User: How does this starting minibinder sit on its target, a bacterial lipid A biosynthesis acyltransferase?

Starting design: MYTYGAYMLDDDGDIIIDDDFDDEDEWLAAVEEIKEILEDVKENGESDVKQRYVLRYPNPDNPKKVIRIDVDFTYNAKTKTGTTTKREYEVDAD

Target: MNYKEKFTYQFLQFLSRHLNNIDQRRRFFYVNVLAGFIYKFIPIRKKVALKNIKIAFPKQNLKWAKKVLKGSYRIVIKNFIDFLSIPAIVEESNFKIKNLKKLEDALNKNKGVILVTGHFGLWEKWGAWLGKNGYQTCGIIQKQSNKGSDLFFREKRESYGMNQIYKRSPLNKAYEVLKENKILILASDQDAKHKGVIVNFFENETSVPKGAALFHLKTKAPIIFSVGTLDAEGKMTIIFESLNIGDNPTVESITQEYTKMLEIKILNHPDHYFWFHKKWKSVY

Backbone model:
């Protein structure tokens, strides 16, 4: 690890310690100030995100789309600040849990659980709640090019009980998670280009990663959809939902089903979705 | 199709993890990531491993073809030995 990477690691550690030792009002202030600054002066992928919002909500005007975009910047910044604020943010937050029985019933089948989510809301706090509450989770994670940040992120996830598998690791590790009756977490909502499966998302065709569907079909591990939604006061509701996939599921039918489930959550919370990826490749 | 690719195949030949790249440098970074991961398996692996990766890049001498590299990795946890074999051949762009 070079000097720049060591500095990145030490800086993230310092920032995390600071954020864990301040109250929620100060964290809220930091989120709002930083999000406002980034939106105005460092608008990363603003044009891509606005195009995505217009594709998803073609009947809404530009003013509404910009409001959603502003909210999405705030949610992204809050997701990062909350990640650095683990464990304190989880201990200090109020959670409501819907349909926890769905997850528990799936675990009781002793085949592991495939937990499909998306880049939606505060997914780091969502994952931290699962680990802190004793669920044995393992996430498929993209390795960071900066080895300092990669080490910090790994250590932070491990600190709340989430194991990780790098995306390009041999597949036996993911199958072992399921064989051990643990929860394999996949965020399966980004463009998979030509090797994914074509589904409809907001009435437009997109390519979606098929790994979650293939893991289910090959292992028979139950597949559960989950996200966390925020109310007006910032309280998170974590929701678990079984997929309606019938008796003869296919990669396409499974993938279309959880993509539709994610779409429904985005319709109710448009600013929760991470709009900053090129989702429909022919538009940009 | 002449983009770069890095795919993980399961035992049935299904692509479980797939990445396409428009940029050679991003593709080379992904290849290096795979190498680093496999070296970690050789050093720290506790289970047997059998994994095929498929790497694809445009043939610089024929724009209608791509070069495909099948990378087969095996690790024996009992003997703590890992082997990598490679097969390189030209295919039509998809």
């Amino acid at each position: 690890m070079n000097y720049k990477e060591k500095f990145t690691y030490q800086f993230l550690q310092f920032l995390s310690r600071h954020l864990n030792n301040i109250d929620q009002r100060r964290r809220f202030f930091y989120v709002n100030v930083l999000a406002g600054f980034i939106y105005k002066f460092i608008p990363i992928r603003k044009k891509v995100a606005l195009k995505n919002i217009k594709i998803a909500f073609p009947k809404q005007n530009l003013k509404w789309a910009k409001k959603v975009l502003k909210g999405s910047y705030r949610i992204v910044i809050k997701n990062f600040i909350d990640f650095l604020s683990i464990p304190a943010i989880v201990e200090e937050s109020n959670f409501k849990i819907k349909n926890l029985k769905k997850l528990e019933d799936a675990l009781n089948k002793n085949k592991g659980v495939i937990l499909v989510t998306g880049h939606f809301g505060l997914w780091e706090k969502w994952g931290a709640w699962l680990g802190k509450n004793g669920y044995q989770t393992c996430g498929i994670i993209q390795k960071q090019s900066n080895k300092g940040s990669d080490l910090f992120f790994r250590e932070k996830r491990e600190s709340y009980g989430m194991n990780q598998i790098y995306k390009r690791s041999p597949l036996n590790k993911a199958y072992e998670v399921l064989k051990e009756n643990k929860i394999l977490i996949l965020a399966s909502d980004q463009d998979a280009k030509h090797k994914g499966v074509i589904v409809n998302f907001f009435e437009n065709e997109t390519s979606v990663p098929k790994g979650a569907a293939l893991f289910h079909l090959k292992t028979k591990a139950p597949i559960i959809f989950s996200v966390g939604t925020l109310d007006a006061e910032g309280k998170m509701t974590i929701i678990f939902e079984s997929l309606n996939i019938g008796d003869n599921p296919t990669v396409e039918s499974i993938t279309q089903e959880y993509t539709k489930m994610l779409e429904i959550k985005i319709l109710n919370h448009p600013d929760h979705y991470f709009w900053f990826h090129k989702k429909w490749k022919s538009v940009y | 199709m002449y983009t770069y690719g890095a795919y993980m195949l399961d035992d049935d030949g299904d692509i479980i993890i797939d990445d396409d790249f428009d940029d050679e440098d991003e593709w080379l970074a992904a290849v290096e990531e795979i190498k680093e991961i496999l070296e970690d398996v050789k050093e720290n692996g506790e289970s047997d491993v059998k994994q095929r990766y498929v790497l694809r890049y445009p043939n610089p001498d024929n724009p209608k073809k791509v070069i495909r590299i099948d990378v087969d990795f095996t690790y024996n946890a009992k003997t703590k030995t890992g082997t990598t074999t490679k097969r390189e051949y030209e295919v039509d762009a998809d």

Expert: Binder Met8, Ile16 and Gln51 gather around target Leu171, while the first helix lies against target Arg168. Binder carboxylates pair with target Lys143, Lys167, Arg168 and Lys218, and the second strand follows the target loop from Lys193 to Lys195. All structures and binding effects here are computed predictions rather than experimental measurements.

Each step mutates the parent, the best design so far. Residues mentioned with numbers below 100 are the binder's, and the rest are the target's.

User: What does M8Y/I15Y/Q51Y do?

Expert: Strand residues Met8 and Gln51 touch target Pro170 and Leu171, with Gln51 hydrogen-bonding to the Leu171 backbone. Loop residue Ile15 touches Lys195. The variant is a far poorer predicted binder and has no reliable pose. Two tyrosines may crowd the Pro170 patch.

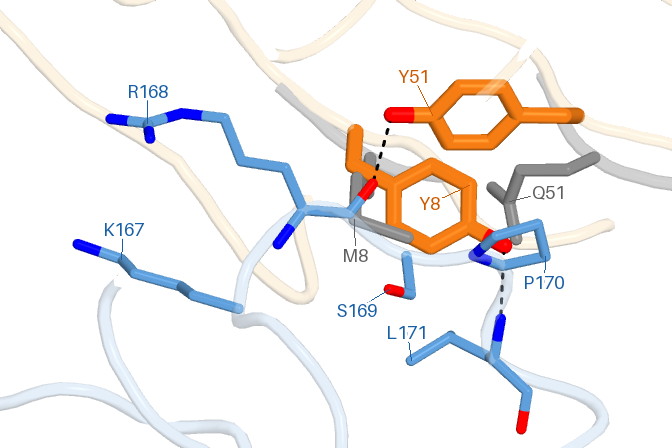
M8Y and Q51Y beside target Pro170 and Leu171, with old side chains gray, new ones orange and target residues blue. Each close-up shows one of several predicted models, with close polar atoms joined by dashes; the text counts only contacts that most of the models share.

User: And D12Y/A30M/Y53R?

Expert: Loop residue Asp12 pairs with target Lys218, helical Ala30 grazes Arg168, and Tyr53, on the third strand, hydrogen-bonds to the Arg168 backbone. The calculation strongly disfavors this step. Its placement is uncertain, but removing an acid and adding arginine plausibly suits this basic surface badly.

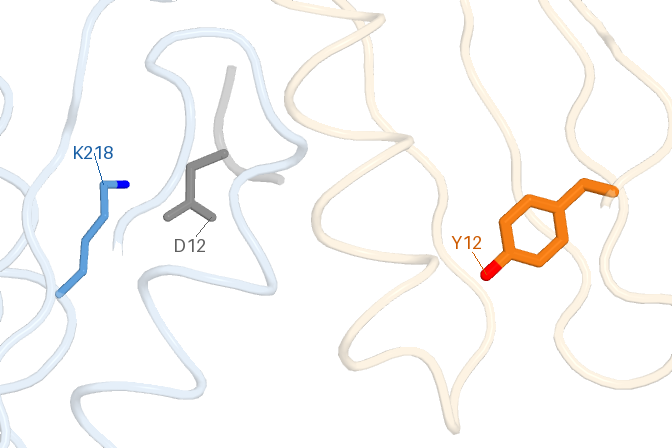
D12Y near target Lys218, overlaid on the parent's pose.

User: What about D20E/Q51F?

Expert: Asp20, on the second strand, hydrogen-bonds to target Lys193 and His194, while Gln51 holds the Leu171 backbone. The pair is expected to reduce affinity greatly. Glu20 keeps its partners and adds a bond to the His194 backbone. Phe51 still packs but cannot make glutamine's hydrogen bond, so it is the likelier cause.

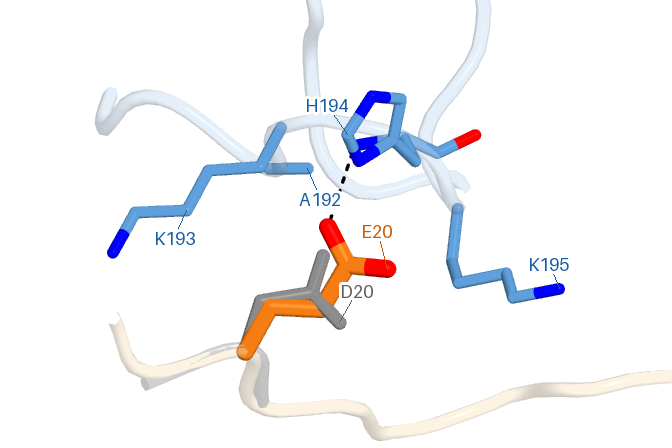
D20E beside target Lys193 and His194.

User: How does D10W/D20Q fare?

Expert: Loop residue Asp10 forms a salt bridge with target Lys218, and Asp20 holds Lys193 and His194. This is a poorer predicted binder. Trp10 reaches Leu171, Tyr175, Leu214 and Phe215, but the salt bridge goes, and Gln20 merely rests against His194. The added packing apparently cannot repay the lost polar bonds.

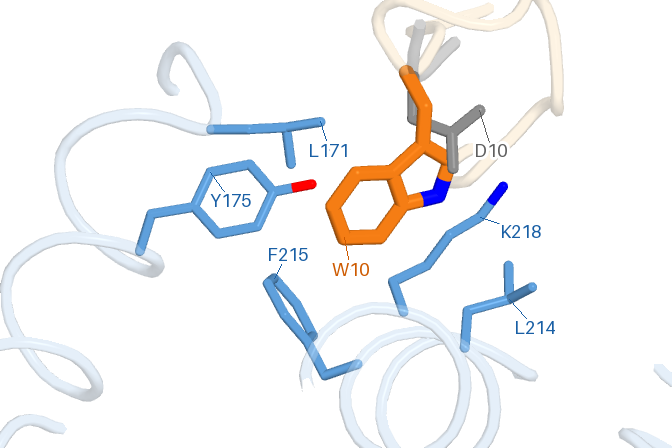
D10W with target Tyr175, Phe215 and Lys218.

User: What happens with D20Y/Q51M?

Expert: Both original residues make hydrogen bonds, Asp20 to target Lys193 and His194, Gln51 to Leu171. The result is far inferior by the score. Tyr20 lies against His194 and Lys195, and Met51 against Pro170 and Leu171, but neither hydrogen-bonds, suggesting that contact alone is insufficient.

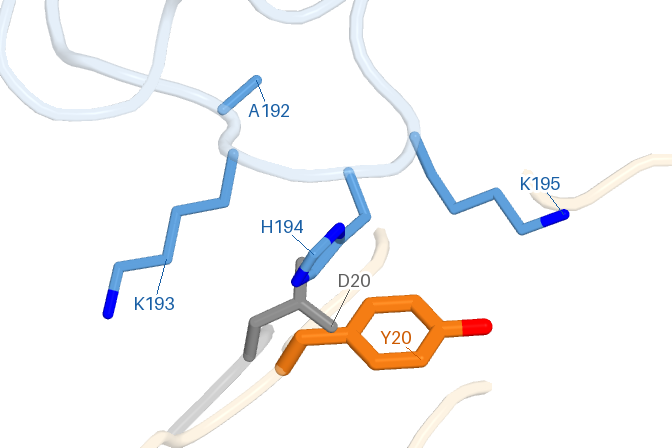
D20Y near target His194 and Lys195.

User: And swapping acids for amides, in D14N/E33Q?

Expert: Loop residue Asp14 pairs with target Lys218, and helical Glu33 with Arg168. Predicted affinity is essentially unchanged, so the parent stays. Both salt bridges disappear, but Asn14 still touches Leu214, and Gln33 hydrogen-bonds to Gln142 and Arg168. Other binder acids serve the same basic residues, which may cushion the loss.

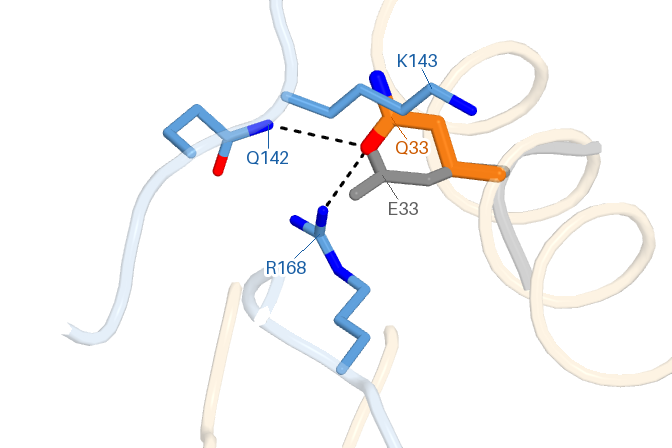
E33Q among target Gln142, Lys143 and Arg168.

User: What does M1N/D18Y/I37A do?

Expert: Met1 has no lasting contact, strand residue Asp18 touches target Lys195, and helical Ile37 meets Arg168 and Ser169. The variant is level with the parent by the score and is not kept. Tyr18 hydrogen-bonds to the backbone of Lys195 and Gly196, while Ala37 nearly loses contact. Gain and loss may cancel.

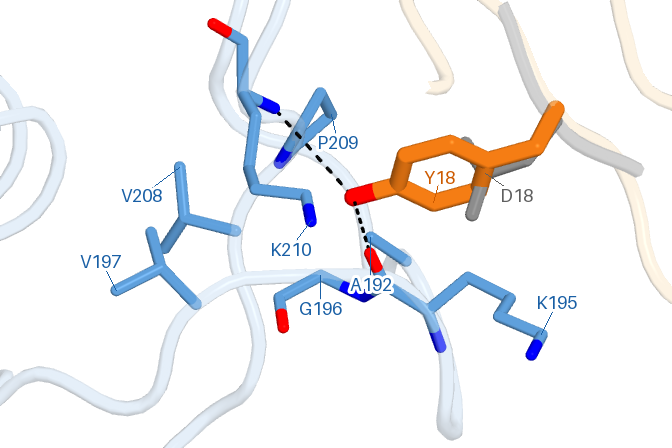
D18Y with target Ala192, Lys195 and Gly196.

User: How about D19W/Q51F?

Expert: Asp19, on the second strand, pairs with target Lys167 and Arg168, and Gln51 bonds to Leu171. This is expected to be a much weaker binder. No dependable pose emerges, though neither aromatic side chain could reproduce the polar bonds it replaces, which may be the reason.

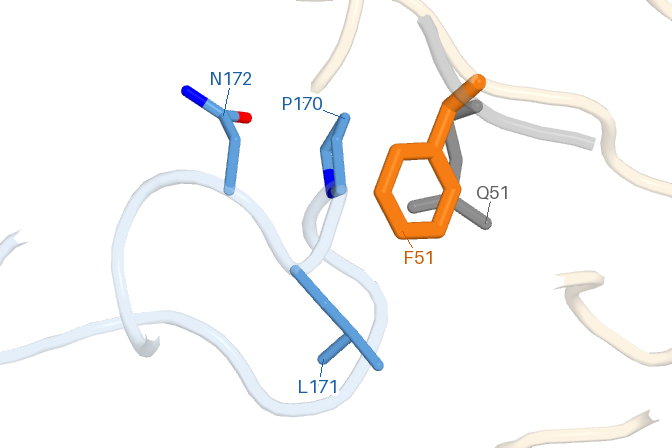
Q51F near target Pro170, Leu171 and Asn172.

User: And I15W/I34W?

Expert: Ile15 rests on target Lys195, and helical Ile34 on Arg168. The step is heavily disfavored by the calculation. The tryptophans keep those partners, while Ile16 loses Phe215 and Tyr7 its hydrogen bond to His194. Bulk may disturb the fit, but the contacts hardly explain so large a drop.

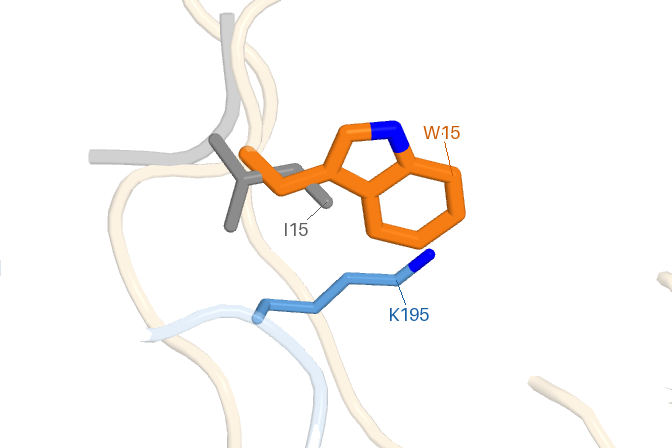
I15W beside target Lys195.

User: What comes of D22A/D48L?

Expert: Both sit in loops, Asp22 without a steady partner and Asp48 just brushing target Asn172. The variant is a far poorer predicted binder. Neither replacement engages the target, and binder Glu36 loses its salt bridge to Lys143. Reduced negative charge could matter, but direct contacts leave the result largely unexplained.

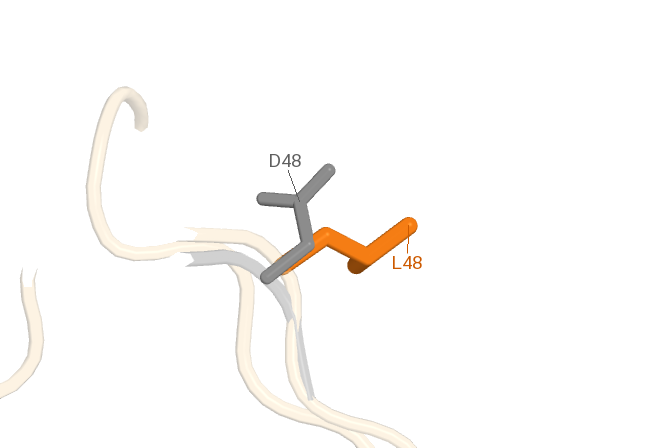
D48L, with no target residue near enough to show.

User: What about D19P/E36F/Q51N?

Expert: Asp19 pairs with target Lys167 and Arg168, helical Glu36 pairs with Lys143, and Gln51 holds Leu171. These mutations are expected to reduce affinity sharply. Pro19 loses contact, Phe36 only leans on Lys143, and Asn51 keeps the hydrogen bond but stops packing against Leu171. Lost salt bridges, a shorter amide and proline in a strand could all contribute.

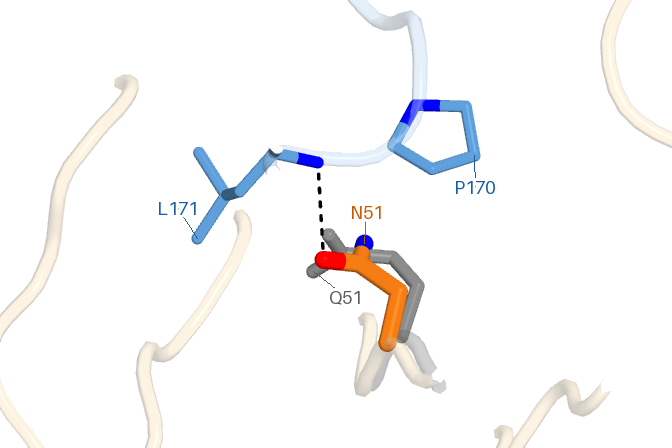
Q51N beside target Pro170 and Leu171.

User: How does I17P/D18Y/D20E do?

Expert: Along the second strand, Ile17 touches target Lys167, Asp18 touches Lys195, and Asp20 holds Lys193 and His194. The calculation has no real preference, so the parent remains. Pro17 scarcely reaches Lys167, Tyr18 packs without hydrogen-bonding, and Glu20 preserves aspartate's contacts. Glutamate seems tolerated, which further implicates Q51F in the D20E/Q51F result.

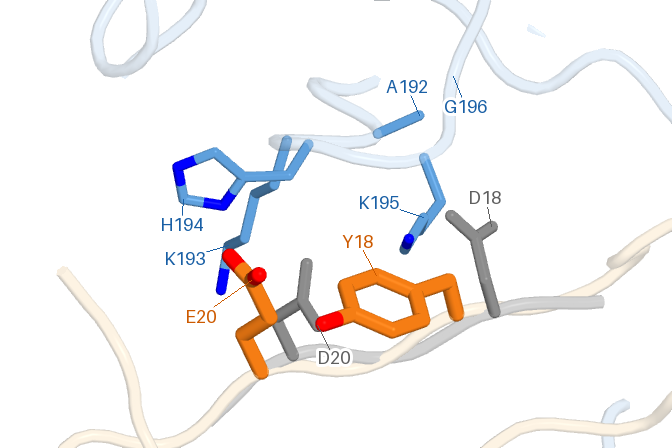
D18Y and D20E along target Lys193, His194 and Lys195.

User: And Y7F/D10E/I37Q?

Expert: Tyr7, on the first strand, hydrogen-bonds to target His194, Asp10 pairs with Lys218, and Ile37 meets Arg168 and Ser169. This variant is inferior by the score. The binder shifts, bringing Phe7 to Leu171 and leaving Glu10 unpaired, while Gln37 adds Tyr166. Met8 leaves Arg168 and Pro170, and Asp12 loses its salt bridge, so the shift probably costs more than it gains.

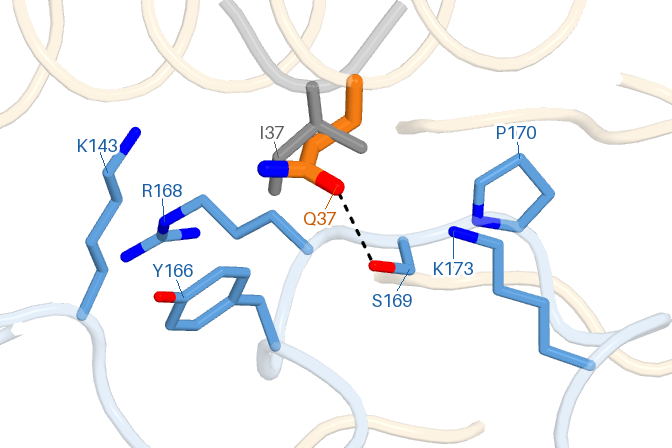
I37Q near target Tyr166, Arg168 and Ser169.

User: What does D18Q/D20E do?

Expert: Asp18 only rests against target Lys195, while Asp20 bonds to Lys193 and His194. This is a better predicted binder and becomes the parent. Gln18 gains a hydrogen bond to the Ala192 backbone, and Glu20 reaches the His194 backbone while still holding Lys193. The longer side chains probably span the gap more comfortably, though neither is tested alone. Tyr7 loses its bond to His194, which therefore looks dispensable.

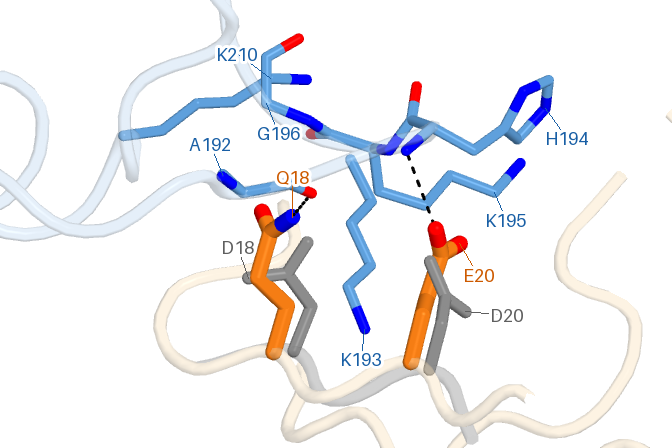
D18Q and D20E beside target Ala192, Lys193 and His194.

User: What about E20Y/Y53L?

Expert: Glu20 holds target Lys193 and His194, and Tyr53 bonds to the Arg168 backbone. The variant is expected to be a much weaker binder than its new parent. Tyr20 only lies against His194 and Lys195, Leu53 loses contact, and Met8 slips off Arg168 and Pro170. Missing hydrogen bonds are a likely cause, as in the earlier step with Tyr20.

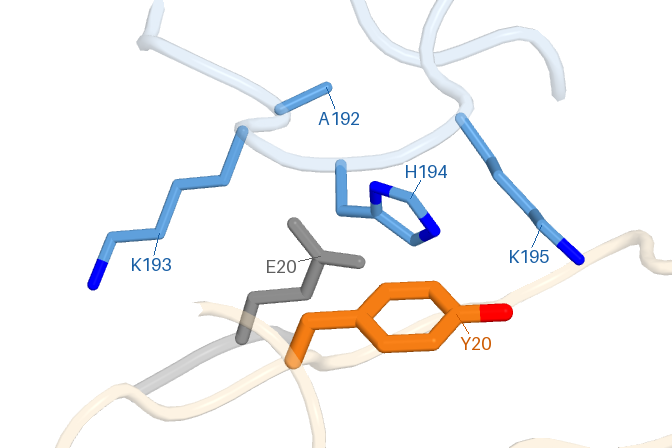
E20Y near target Lys193, His194 and Lys195.

User: How does M8Y/I16Y fare?

Expert: Met8 covers target Arg168, Pro170 and Leu171, while Ile16, on the second strand, meets Leu171, Leu214, Phe215 and Lys218. The calculation disfavors the pair. Tyr16 adds hydrogen bonds to Tyr175 and Gly211, but Tyr8 contacts only Arg168, and binder Val41 also leaves Pro170. Uncovering that nonpolar patch may outweigh the new bonds.

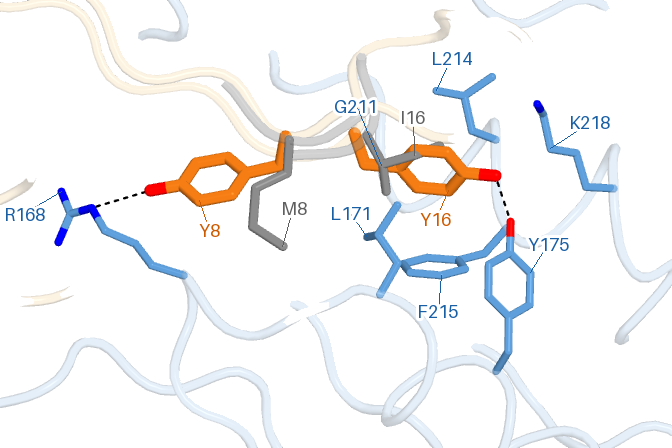
M8Y and I16Y with target Arg168, Leu171, Tyr175 and Gly211.

User: And I16V/F21W/R56E?

Expert: Ile16 sits against target Leu171, Leu214, Phe215 and Lys218. Phe21, on the same strand, skims Arg168 and Lys193, and Arg56, on the third, lies near the similarly charged Lys195. The step is expected to enhance affinity and is carried forward. Val16 keeps Leu171 and Phe215, Trp21 settles against Arg168, and Glu56 has no steady partner. Indole packing and relief of repulsion are both plausible reasons, although binder Arg68 now approaches Lys195.

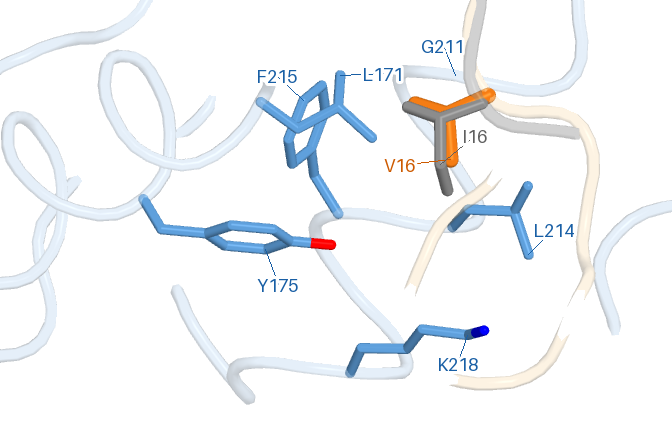
I16V among target Leu171, Leu214 and Phe215.

User: Which design is best overall?

Expert: The one carrying I16V/D18Q/D20E/F21W/R56E, which is a far better predicted binder than the start and has a confidently modelled interface.

Final design: MYTYGAYMLDDDGDIVIQDEWDDEDEWLAAVEEIKEILEDVKENGESDVKQRYVLEYPNPDNPKKVIRIDVDFTYNAKTKTGTTTKREYEVDAD

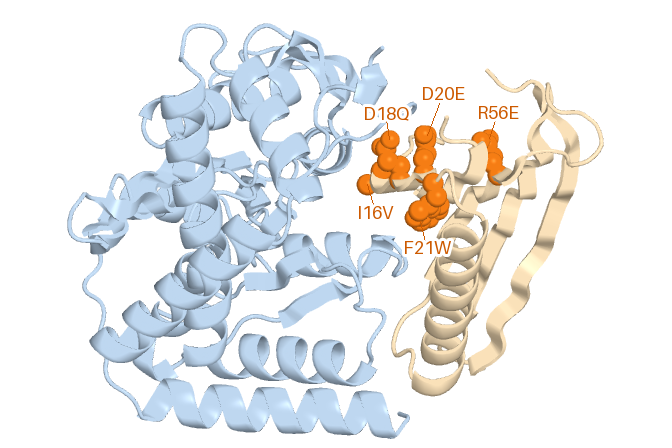
The final complex, with the target pale blue, the binder pale orange and side chains changed from the start as orange spheres.

User: What does this target want from a binder?

Expert: The predictions favor an acidic binder that combines compact packing with hydrogen bonds to the target's loop backbones. Met8, Val16 or Ile16, Val41 and Val49 cover the nonpolar surface formed by target Pro170, Leu171 and Phe215. Gln51 and Tyr53 supply backbone-directed hydrogen bonds beside it, and Gln18 with Glu20 does so along target Ala192 to Lys195. Ile34, Ile37 and Trp21 flank target Arg168. Acids at binder positions 10, 12, 19 and 36 meet basic partners, while 14 and 33 tolerate amides.

The calculations argue against adding positive charge, placing bulky aromatics at 8, 15 or 34, and trading polar bonds for packing. Every step that replaces Gln51 or Tyr53, or removes the acid at 19 or 20, is disfavored. Because the mutations always come in groups, these preferences for individual positions remain inferences.